# L-rhamnose mutarotase: a nanobody interface, mutation by mutation

Target, L-rhamnose mutarotase from Bacteria, numbered sequentially: MNRRFGQIIRLKPEGADAYIRYHSAVWKDVLDTIKQCHITNYSIYHKDNILFAYFEYAGNDFEGDMDKMAADPETQKWWAVVKPLMEPIETRNANEFWADMEEIFHLD

Starting nanobody, also numbered sequentially along the chain: QVQLVESGGGLVQAGGTLKLSCAASGSISSFNILAWYRQAPGKQRELVASIVGDDITYYADSVKGRFTISKDNAENTLYLRMNSLKPEDTAVYYCKAHSFRDGKYYDYWGQGTQVTVSS

Predicted complex (target, then binder):
């Protein structure tokens, strides 16, 4: 059974157009790393400079897979390009960039 | 600490042209986003134009086709060329620089330069 994740973050107004443009052509090596880390059904939605992301995790070691993703050089270069355009929400947990959301409903 | 100083504002007739400059005390190539904002009397500050990196530009609908943002990394200066100026462009114009480094966000604002467009 895949774990489900919902996450929220804001975009800086001056960077929002660029963020959307970057996500029309995400770098292949970044996509490959996401897949190798067992992330599936990954979507990012935008409205009013708010981003909502949904993804599922199909692996056996989430922390280990996230560490592998963070160690990937191409992913680090991608984050250096896109993170400056974003604005973490104030109520996020201490070690979050994207804030995790509580799942309040699910239907198979 | 980076300081930003705008210049080039003034009084101009409708249809005229102005070029605003924003001189930085440090290297502007280190900023992820450079932007121009404006604030007219009684209104909220609004984004006018931005440049991400060296080449990704954005313009508010109200200024598209009339304004051009650019920068000169060697001169550490951000520019806004304003053509076909209208009375509704009257505002204080602000330069903003943004960087994300070492896991932290840094924002710097200039003091502003007045642009007044007479009919």
């Amino acid at each position: 059974m895949n774990r489900r994740f919902g996450q929220i973050i804001r975009l800086k107004p001056e960077g929002a157009d660029a963020y959307i443009r970057y996500h029309s052509a995400v770098w292949k090596d970044v996509l490959d790393t996401i897949k190798q880390c067992h992330i599936t059904n990954y979507s990012i939605y935008h409205k009013d400079n708010i981003l909502f992301a949904y993804f599922e995790y199909a692996g056996n070691d989430f922390e280990g897979d996230m560490d592998k993703m963070a160690a990937d050089p191409e992913t680090q270069k991608w984050w250096a390009v896109v993170k400056p355009l974003m604005e973490p929400i104030e109520t996020r947990n201490a070690n979050e960039f994207w804030a995790d959301m509580e799942e309040i409903f699910h239907l198979d | 600490q980076v300081q930003l100083v705008e210049s080039g504002g003034g009084l101009v007739q409708a249809g005229g042209t102005l070029k605003l400059s924003c001189a930085a005390s440090g290297s502007i190539s280190s900023f992820n986003i450079l932007a121009w904002y404006r604030q007219a009397p009684g209104k909220q500050r609004e984004l006018v134009a931005s440049i991400v990196g060296d080449d990704i530009t954005y313009y508010a609908d109200s200024v598209k086709g009339r304004f051009t943002i650019s920068k000169d990394n060697a001169e550490n200066t951000l520019y806004l060329r304003m053509n076909s100026l209208k009375p509704e462009d009257t505002a204080v114009y602000y330069c903003k620089a943004h960087s994300f480094r070492d896991g932290k966000y840094y924002d710097y604002w200039g003091q502003g330069t007045q642009v007044t467009v007479s009919s």

Both the structures and the effects described here are computed, not measured: each complex is predicted and then scored where the two proteins meet.

## CDR1 and CDR2 at Glu14, Ala18 and Leu85

The first mutant carries isoleucine 33 to asparagine, in CDR1. It scores far below the parent sequence, which stays unchanged. In the parent, binder Ile33 lies against the target's Glu14 and Leu85, giving Leu85 a greasy partner. With Asn33 the model no longer places this residue with confidence, so there are no new contacts to read. The likely reason is polarity: asparagine is a poor match for a leucine.

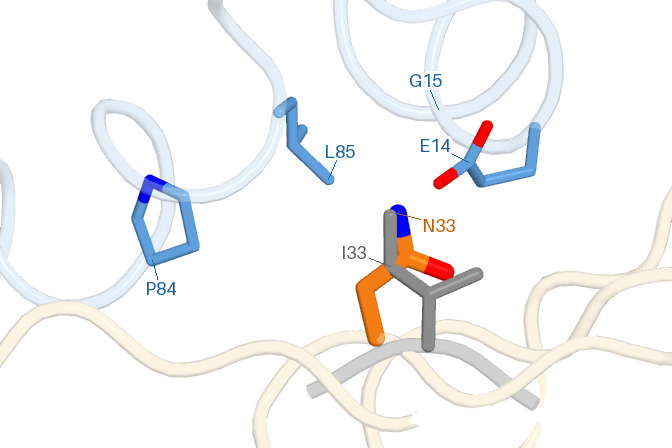
Isoleucine 33 to asparagine near target residues Glu14, Gly15, Pro84 and Leu85, with the old side chain in gray, the new one in orange and the target in blue. These views use one predicted model apiece and draw its polar contacts as dashes; the discussion ignores those that don't recur across predictions.

Next comes valine 52 to asparagine, in CDR2. This mutant also falls far below the parent sequence, and the mutation is dropped. Binder Val52 sits against the target's Ala18 and Leu85, two nonpolar side chains. Asn52 gets no reliable placement. As at position 33, a polar side chain probably suits this greasy patch badly.

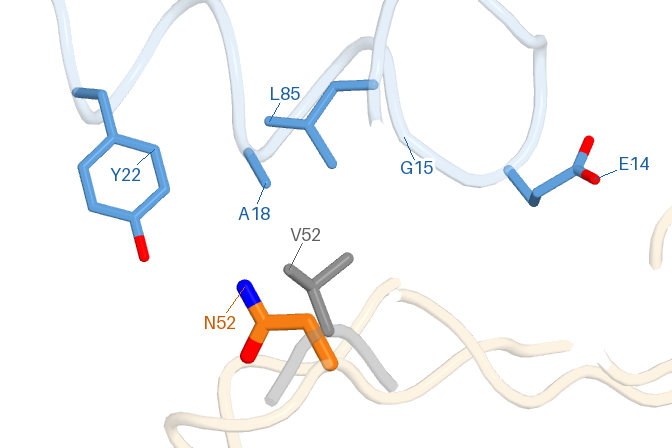
Valine 52 to asparagine, laid onto the earlier design's pose, near target residues Glu14, Gly15, Ala18, Tyr22 and Leu85.

## CDR3 at Lys12, Lys83 and Pro84

Phenylalanine 100 to tyrosine, in CDR3, scores about level with the parent sequence, which is kept. Binder Phe100 rests on the target's Lys83, Pro84 and Phe97, and Tyr100 touches the same three. Elsewhere, binder Tyr105 loses its contact with the target's Pro84. The shared aromatic ring probably explains why so little changes, since the added hydroxyl finds no partner of its own.

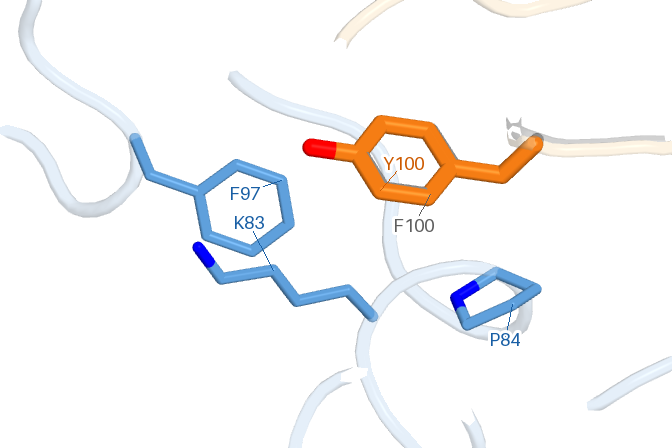
Phenylalanine 100 to tyrosine near target residues Lys83, Pro84 and Phe97.

The next mutant joins two CDR3 mutations, histidine 98 to arginine and phenylalanine 100 to tryptophan. It scores far below the parent sequence, and neither is carried forward. Binder His98 touches the target's Lys12 and hydrogen-bonds to the backbone of Pro84. Arg98 keeps both contacts and adds a salt bridge with the target's Glu87, but it also brings a second positive charge close to Lys12. Trp100 holds the old contacts of Phe100. Farther off, binder Thr57 loses its hydrogen bond to the target's Arg21, Tyr58 leaves Asp17 and Tyr105 leaves Lys12. Repulsion between Arg98 and Lys12 may contribute, though the pair cannot be separated.

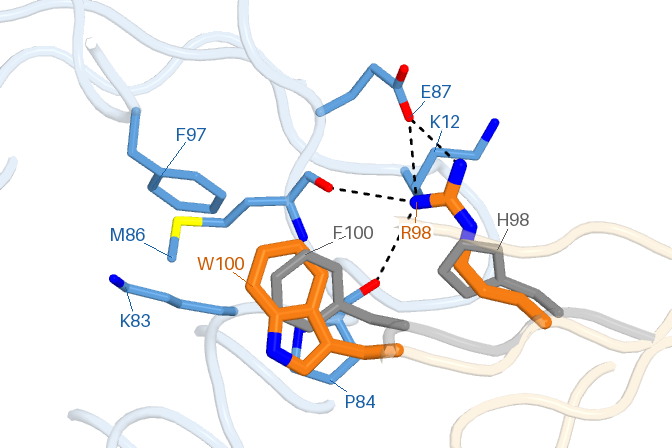
Histidine 98 to arginine and phenylalanine 100 to tryptophan near target residues Lys12, Lys83, Pro84, Met86, Glu87 and Phe97.

Isoleucine 33 to methionine, in CDR1, is then paired with tyrosine 105 to phenylalanine, in CDR3. Again the score drops far below the parent sequence, which stands. Binder Tyr105 lies along the target's Lys12, Pro84 and Pro88 and hydrogen-bonds to the backbone of Lys83 and Met86. Phenylalanine keeps the ring but lacks the hydroxyl needed for such bonds, which may matter here. Neither new residue is placed with confidence, however, and methionine 33 could be equally to blame.

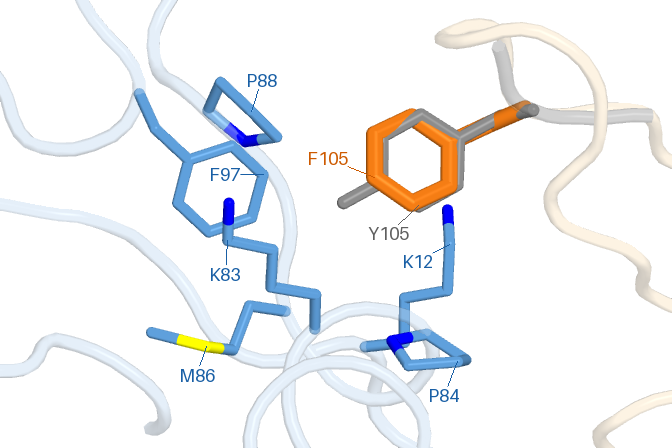
Tyrosine 105 to phenylalanine, laid onto the earlier design's pose, near target residues Lys12, Lys83, Pro84, Met86, Pro88 and Phe97.

Tyrosine 105 to leucine, made alone, leaves the mutant far below the parent sequence, so Tyr105 remains. Leu105 only grazes the target's Met86 and Pro88, and both hydrogen bonds to the target backbone are gone. A plausible reading is that a greasy side chain, unable to hydrogen-bond, fits poorly at a spot beside a lysine where it finds little to pack against.

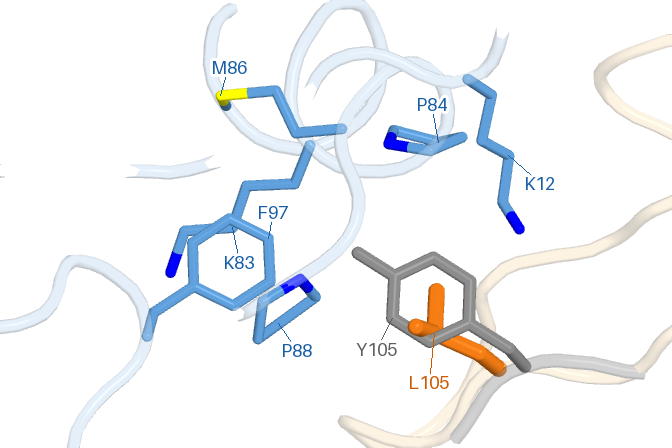
Tyrosine 105 to leucine near target residues Lys12, Lys83, Pro84, Met86, Pro88 and Phe97.

## CDR2 at Asp17, Tyr22 and Val81, and CDR1 again

Two CDR2 mutations come together here: glycine 53 to leucine and tyrosine 58 to serine. The mutant scores above the parent sequence, and both are carried forward. Binder Gly53 has no steady partner, while Leu53 lightly touches the target's Tyr22 and Val81. Tyr58 lies against the target's Asp17; Ser58 stays there and adds a hydrogen bond. Binder Asp55, itself unchanged, gains a hydrogen bond to Tyr22. A small polar residue beside an aspartate makes chemical sense, but the gain cannot be assigned to either mutation.

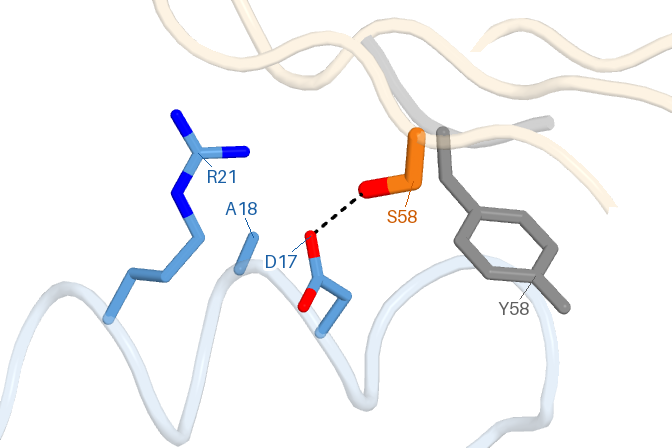
Tyrosine 58 to serine near target residues Asp17, Ala18 and Arg21.

On this new parent, isoleucine 33 to tyrosine in CDR1 is combined with aspartate 107 to alanine in CDR3. The mutant scores far below the parent sequence and is set aside. Ile33 still touches the target's Glu14 and Leu85, whereas Asp107 sits uncomfortably near Glu14, negative beside negative. Alanine removes that clash of charge, so it offers no obvious reason for the drop. Tyrosine's larger, more polar side chain may not fit where isoleucine does, but neither new residue is confidently placed and the cause stays open.

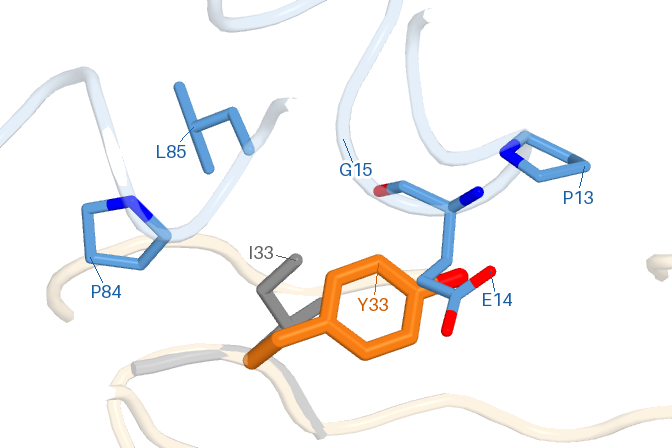
Isoleucine 33 to tyrosine, laid onto the earlier design's pose, near target residues Pro13, Glu14, Gly15, Pro84 and Leu85.

## CDR3 at Lys12, with CDR2 at Tyr22

Tyrosine 105 to serine is a single CDR3 mutation. It scores above the parent sequence and is carried forward. The contacts do not explain this: Tyr105 touches the target's Lys12 and Pro88 and hydrogen-bonds to the backbone of Lys83 and Met86, while Ser105 merely brushes Lys12. One possibility is that serine, small and polar, sits comfortably beside a lysine without needing a greasy partner, as leucine would.

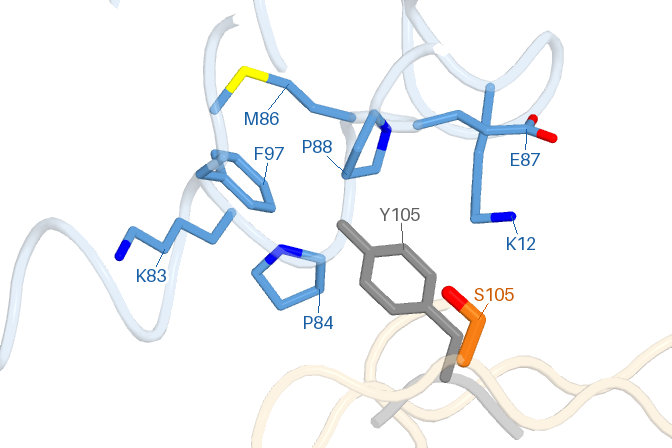
Tyrosine 105 to serine near target residues Lys12, Lys83, Pro84, Met86, Glu87, Pro88 and Phe97.

Leucine 34 to methionine, in CDR1, joins histidine 98 to threonine, in CDR3. This mutant is about level with the parent sequence, and neither mutation is kept. Residue 34 has no steady target contact in either form. His98 gives up its packing against the target's Lys12 and Pro84 and its hydrogen bond to the Pro84 backbone; Thr98 only skims Lys12 and Glu14. In return, binder Ser105 hydrogen-bonds to Lys12, and Asp107 is no longer close to Glu14. These losses and gains may roughly cancel.

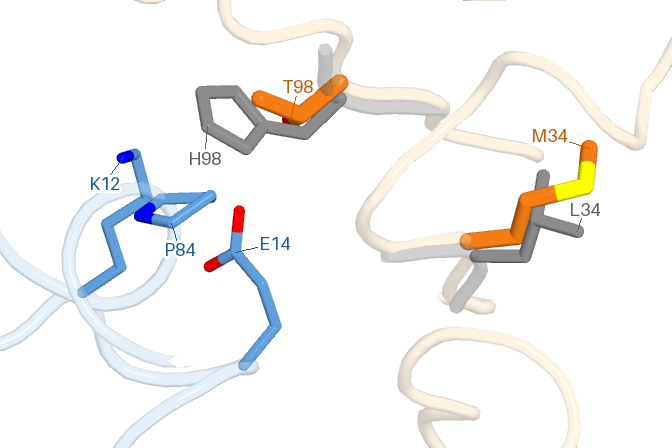
Histidine 98 to threonine and leucine 34 to methionine near target residues Lys12, Glu14 and Pro84.

Phenylalanine 100 to leucine, in CDR3, makes no real difference to the score, and the parent sequence keeps Phe100. Leu100 still covers the target's Lys83 and Pro84 but loses Phe97. Greasy contact seems to be enough here, with or without an aromatic ring.

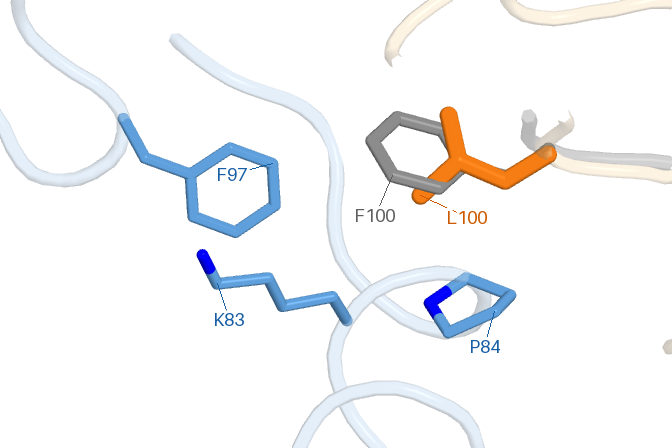
Phenylalanine 100 to leucine near target residues Lys83, Pro84 and Phe97.

Isoleucine 56 to leucine, in CDR2, is paired with histidine 98 to valine, in CDR3. The mutant scores above the parent sequence, and both mutations are carried forward. Leu56 covers the same target residues as Ile56: Ala18, Arg21 and Tyr22. Val98 keeps its hold on Lys12 but loses His98's packing and hydrogen bond at Pro84. Ser105 gains a hydrogen bond to Lys12, and Asp107 moves out of Glu14's reach. The mutant with Thr98 shows those same two shifts without scoring higher, so they do not account for the gain, and the pair leaves its source undecided.

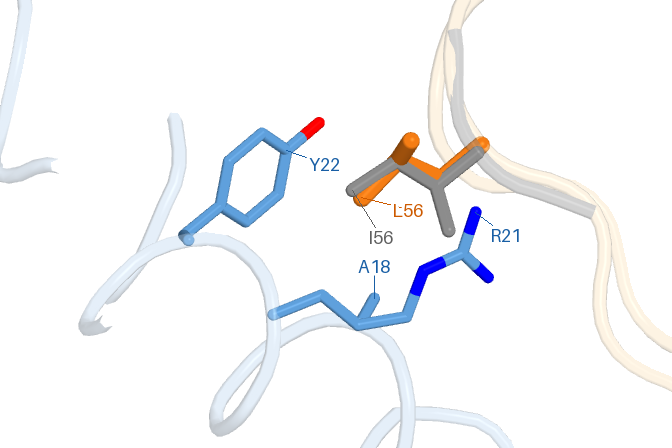
Isoleucine 56 to leucine near target residues Ala18, Arg21 and Tyr22.

Glycine 103 to glutamate, in CDR3, scores about the same as the parent sequence, which keeps its glycine. Gly103 just reaches the target's Phe97. Glu103 packs there and forms a salt bridge with the target's Lys83, a sensible pairing of opposite charges. Binder Asp107, however, is again close to Glu14, and that repulsion may offset the new bridge.

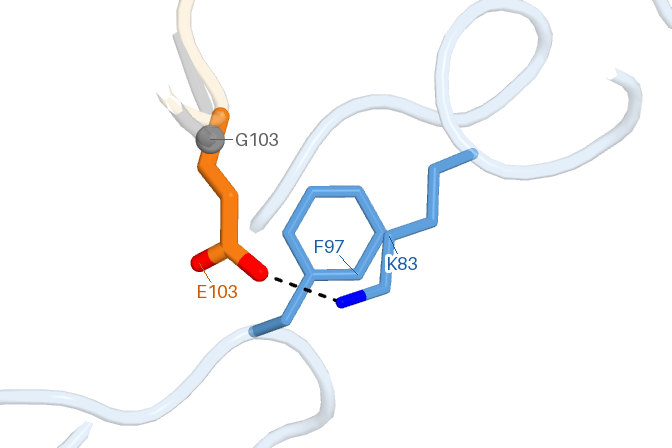
Glycine 103 to glutamate near target residues Lys83 and Phe97.

## CDR2 along Glu14, Ala18, Arg21 and Tyr22

Serine 50 to glycine and valine 52 to alanine, both in CDR2, together score far below the parent sequence and are not kept. Binder Ser50 packs against the target's Glu14 and hydrogen-bonds to its backbone; Gly50 has no side chain to do so. Ala52 barely reaches Ala18 and Leu85, which Val52 covers well. Nearby, Leu53 loses Val81 and Asp55 loses Tyr22, while Ala35, Leu47 and Asp54 pick up contacts with Glu14, Pro13 and Tyr22 respectively. Lost side-chain size is the likely problem, though its share at each position is unknown.

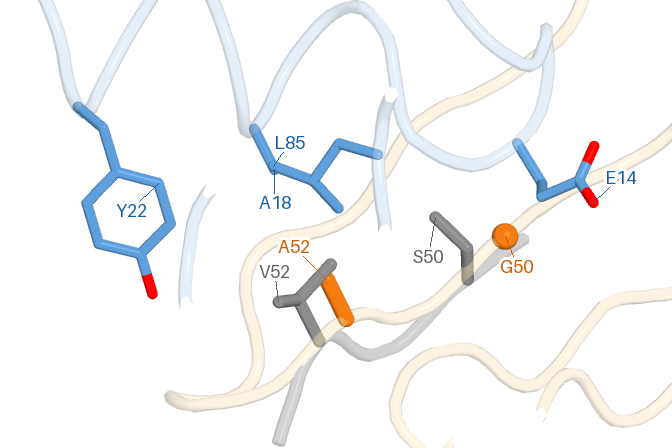
Valine 52 to alanine and serine 50 to glycine near target residues Glu14, Ala18, Tyr22 and Leu85.

Threonine 57 to glutamate, also in CDR2, scores level with the parent sequence, which retains Thr57. The binder's backbone at this position hydrogen-bonds to the target's Arg21, and it does so with either residue. Because the side chain is not involved in that bond, changing it probably matters little.

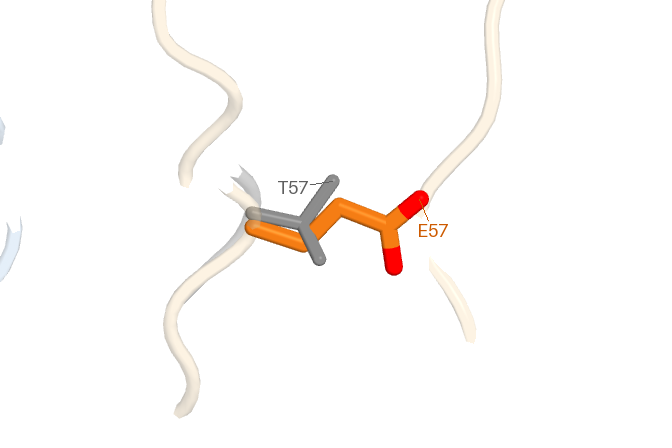
Threonine 57 to glutamate, with no target residue close enough to be drawn.

Aspartate 55 to leucine and leucine 56 to glycine are neighboring CDR2 mutations. Together they score below the parent sequence, and neither is adopted. Leu55 takes over the contacts with the target's Ala18, Arg21 and Tyr22 that Leu56 made, while Gly56 touches nothing steadily. Asp55's hydrogen bond to Tyr22 disappears, as do Leu53's contact with Val81 and the backbone bond from Thr57 to Arg21. Asp107 gains a salt bridge with Lys12 but again nears Glu14, and Lys96 comes close to Lys12. Leucine can replace the greasy contact but not the polar one, which may be part of the cost.

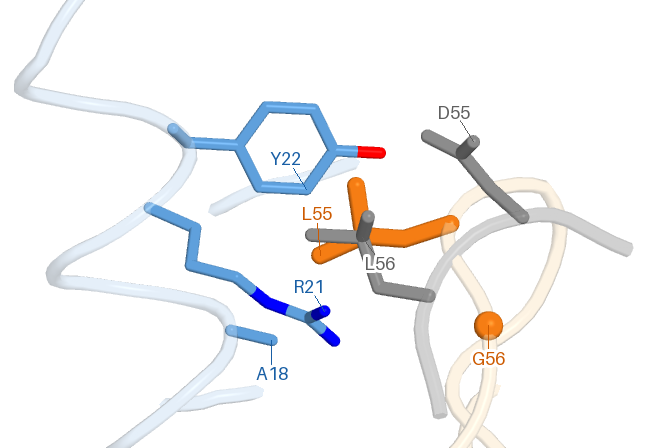
Aspartate 55 to leucine and leucine 56 to glycine near target residues Ala18, Arg21 and Tyr22.

## The assembled interface

The overall best design is the parent sequence that now stands, with Leu53, Leu56, Ser58, Val98 and Ser105. It scores far above the starting nanobody, and its interface is predicted with confidence.

Best design: QVQLVESGGGLVQAGGTLKLSCAASGSISSFNILAWYRQAPGKQRELVASIVLDDLTSYADSVKGRFTISKDNAENTLYLRMNSLKPEDTAVYYCKAVSFRDGKSYDYWGQGTQVTVSS

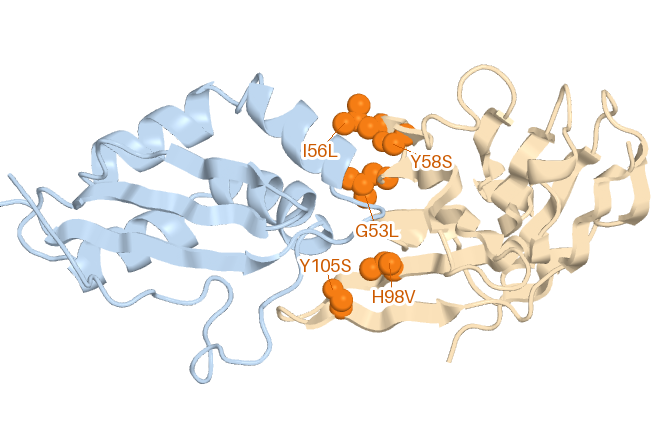
The whole final complex, with the target in pale blue, the binder in pale orange and the side chains that differ from the start as orange spheres.

## What this target wants from a binder

The predictions favor a greasy core at binder positions 33 and 52, facing the target's Leu85, with Ala18 also beside Val52. Asparagine fails at either position on its own. Every other replacement tried there also scores far lower, but always alongside a second mutation. Isoleucine and valine are the safe choices.

Around that core, CDR2 does best with a mix. Leucine at 56 covers Ala18, Arg21 and Tyr22, aspartate at 55 bonds to Tyr22, and serine at 58 bonds to Asp17, although each was tested only in company. Position 57 contributes through its backbone, so its side chain looks free to vary.

In CDR3, position 100 wants greasy bulk over Lys83 and Pro84: phenylalanine, tyrosine and leucine score alike. Position 105, near Lys12, favors small, polar serine and disfavors leucine. At position 98, valine belongs to a better-scoring pair and arginine to a much worse one, a tentative warning against adding positive charge beside Lys12. Lys96, never mutated, pairs with Glu14 in the best design, so negative charge near Glu14 is also best avoided.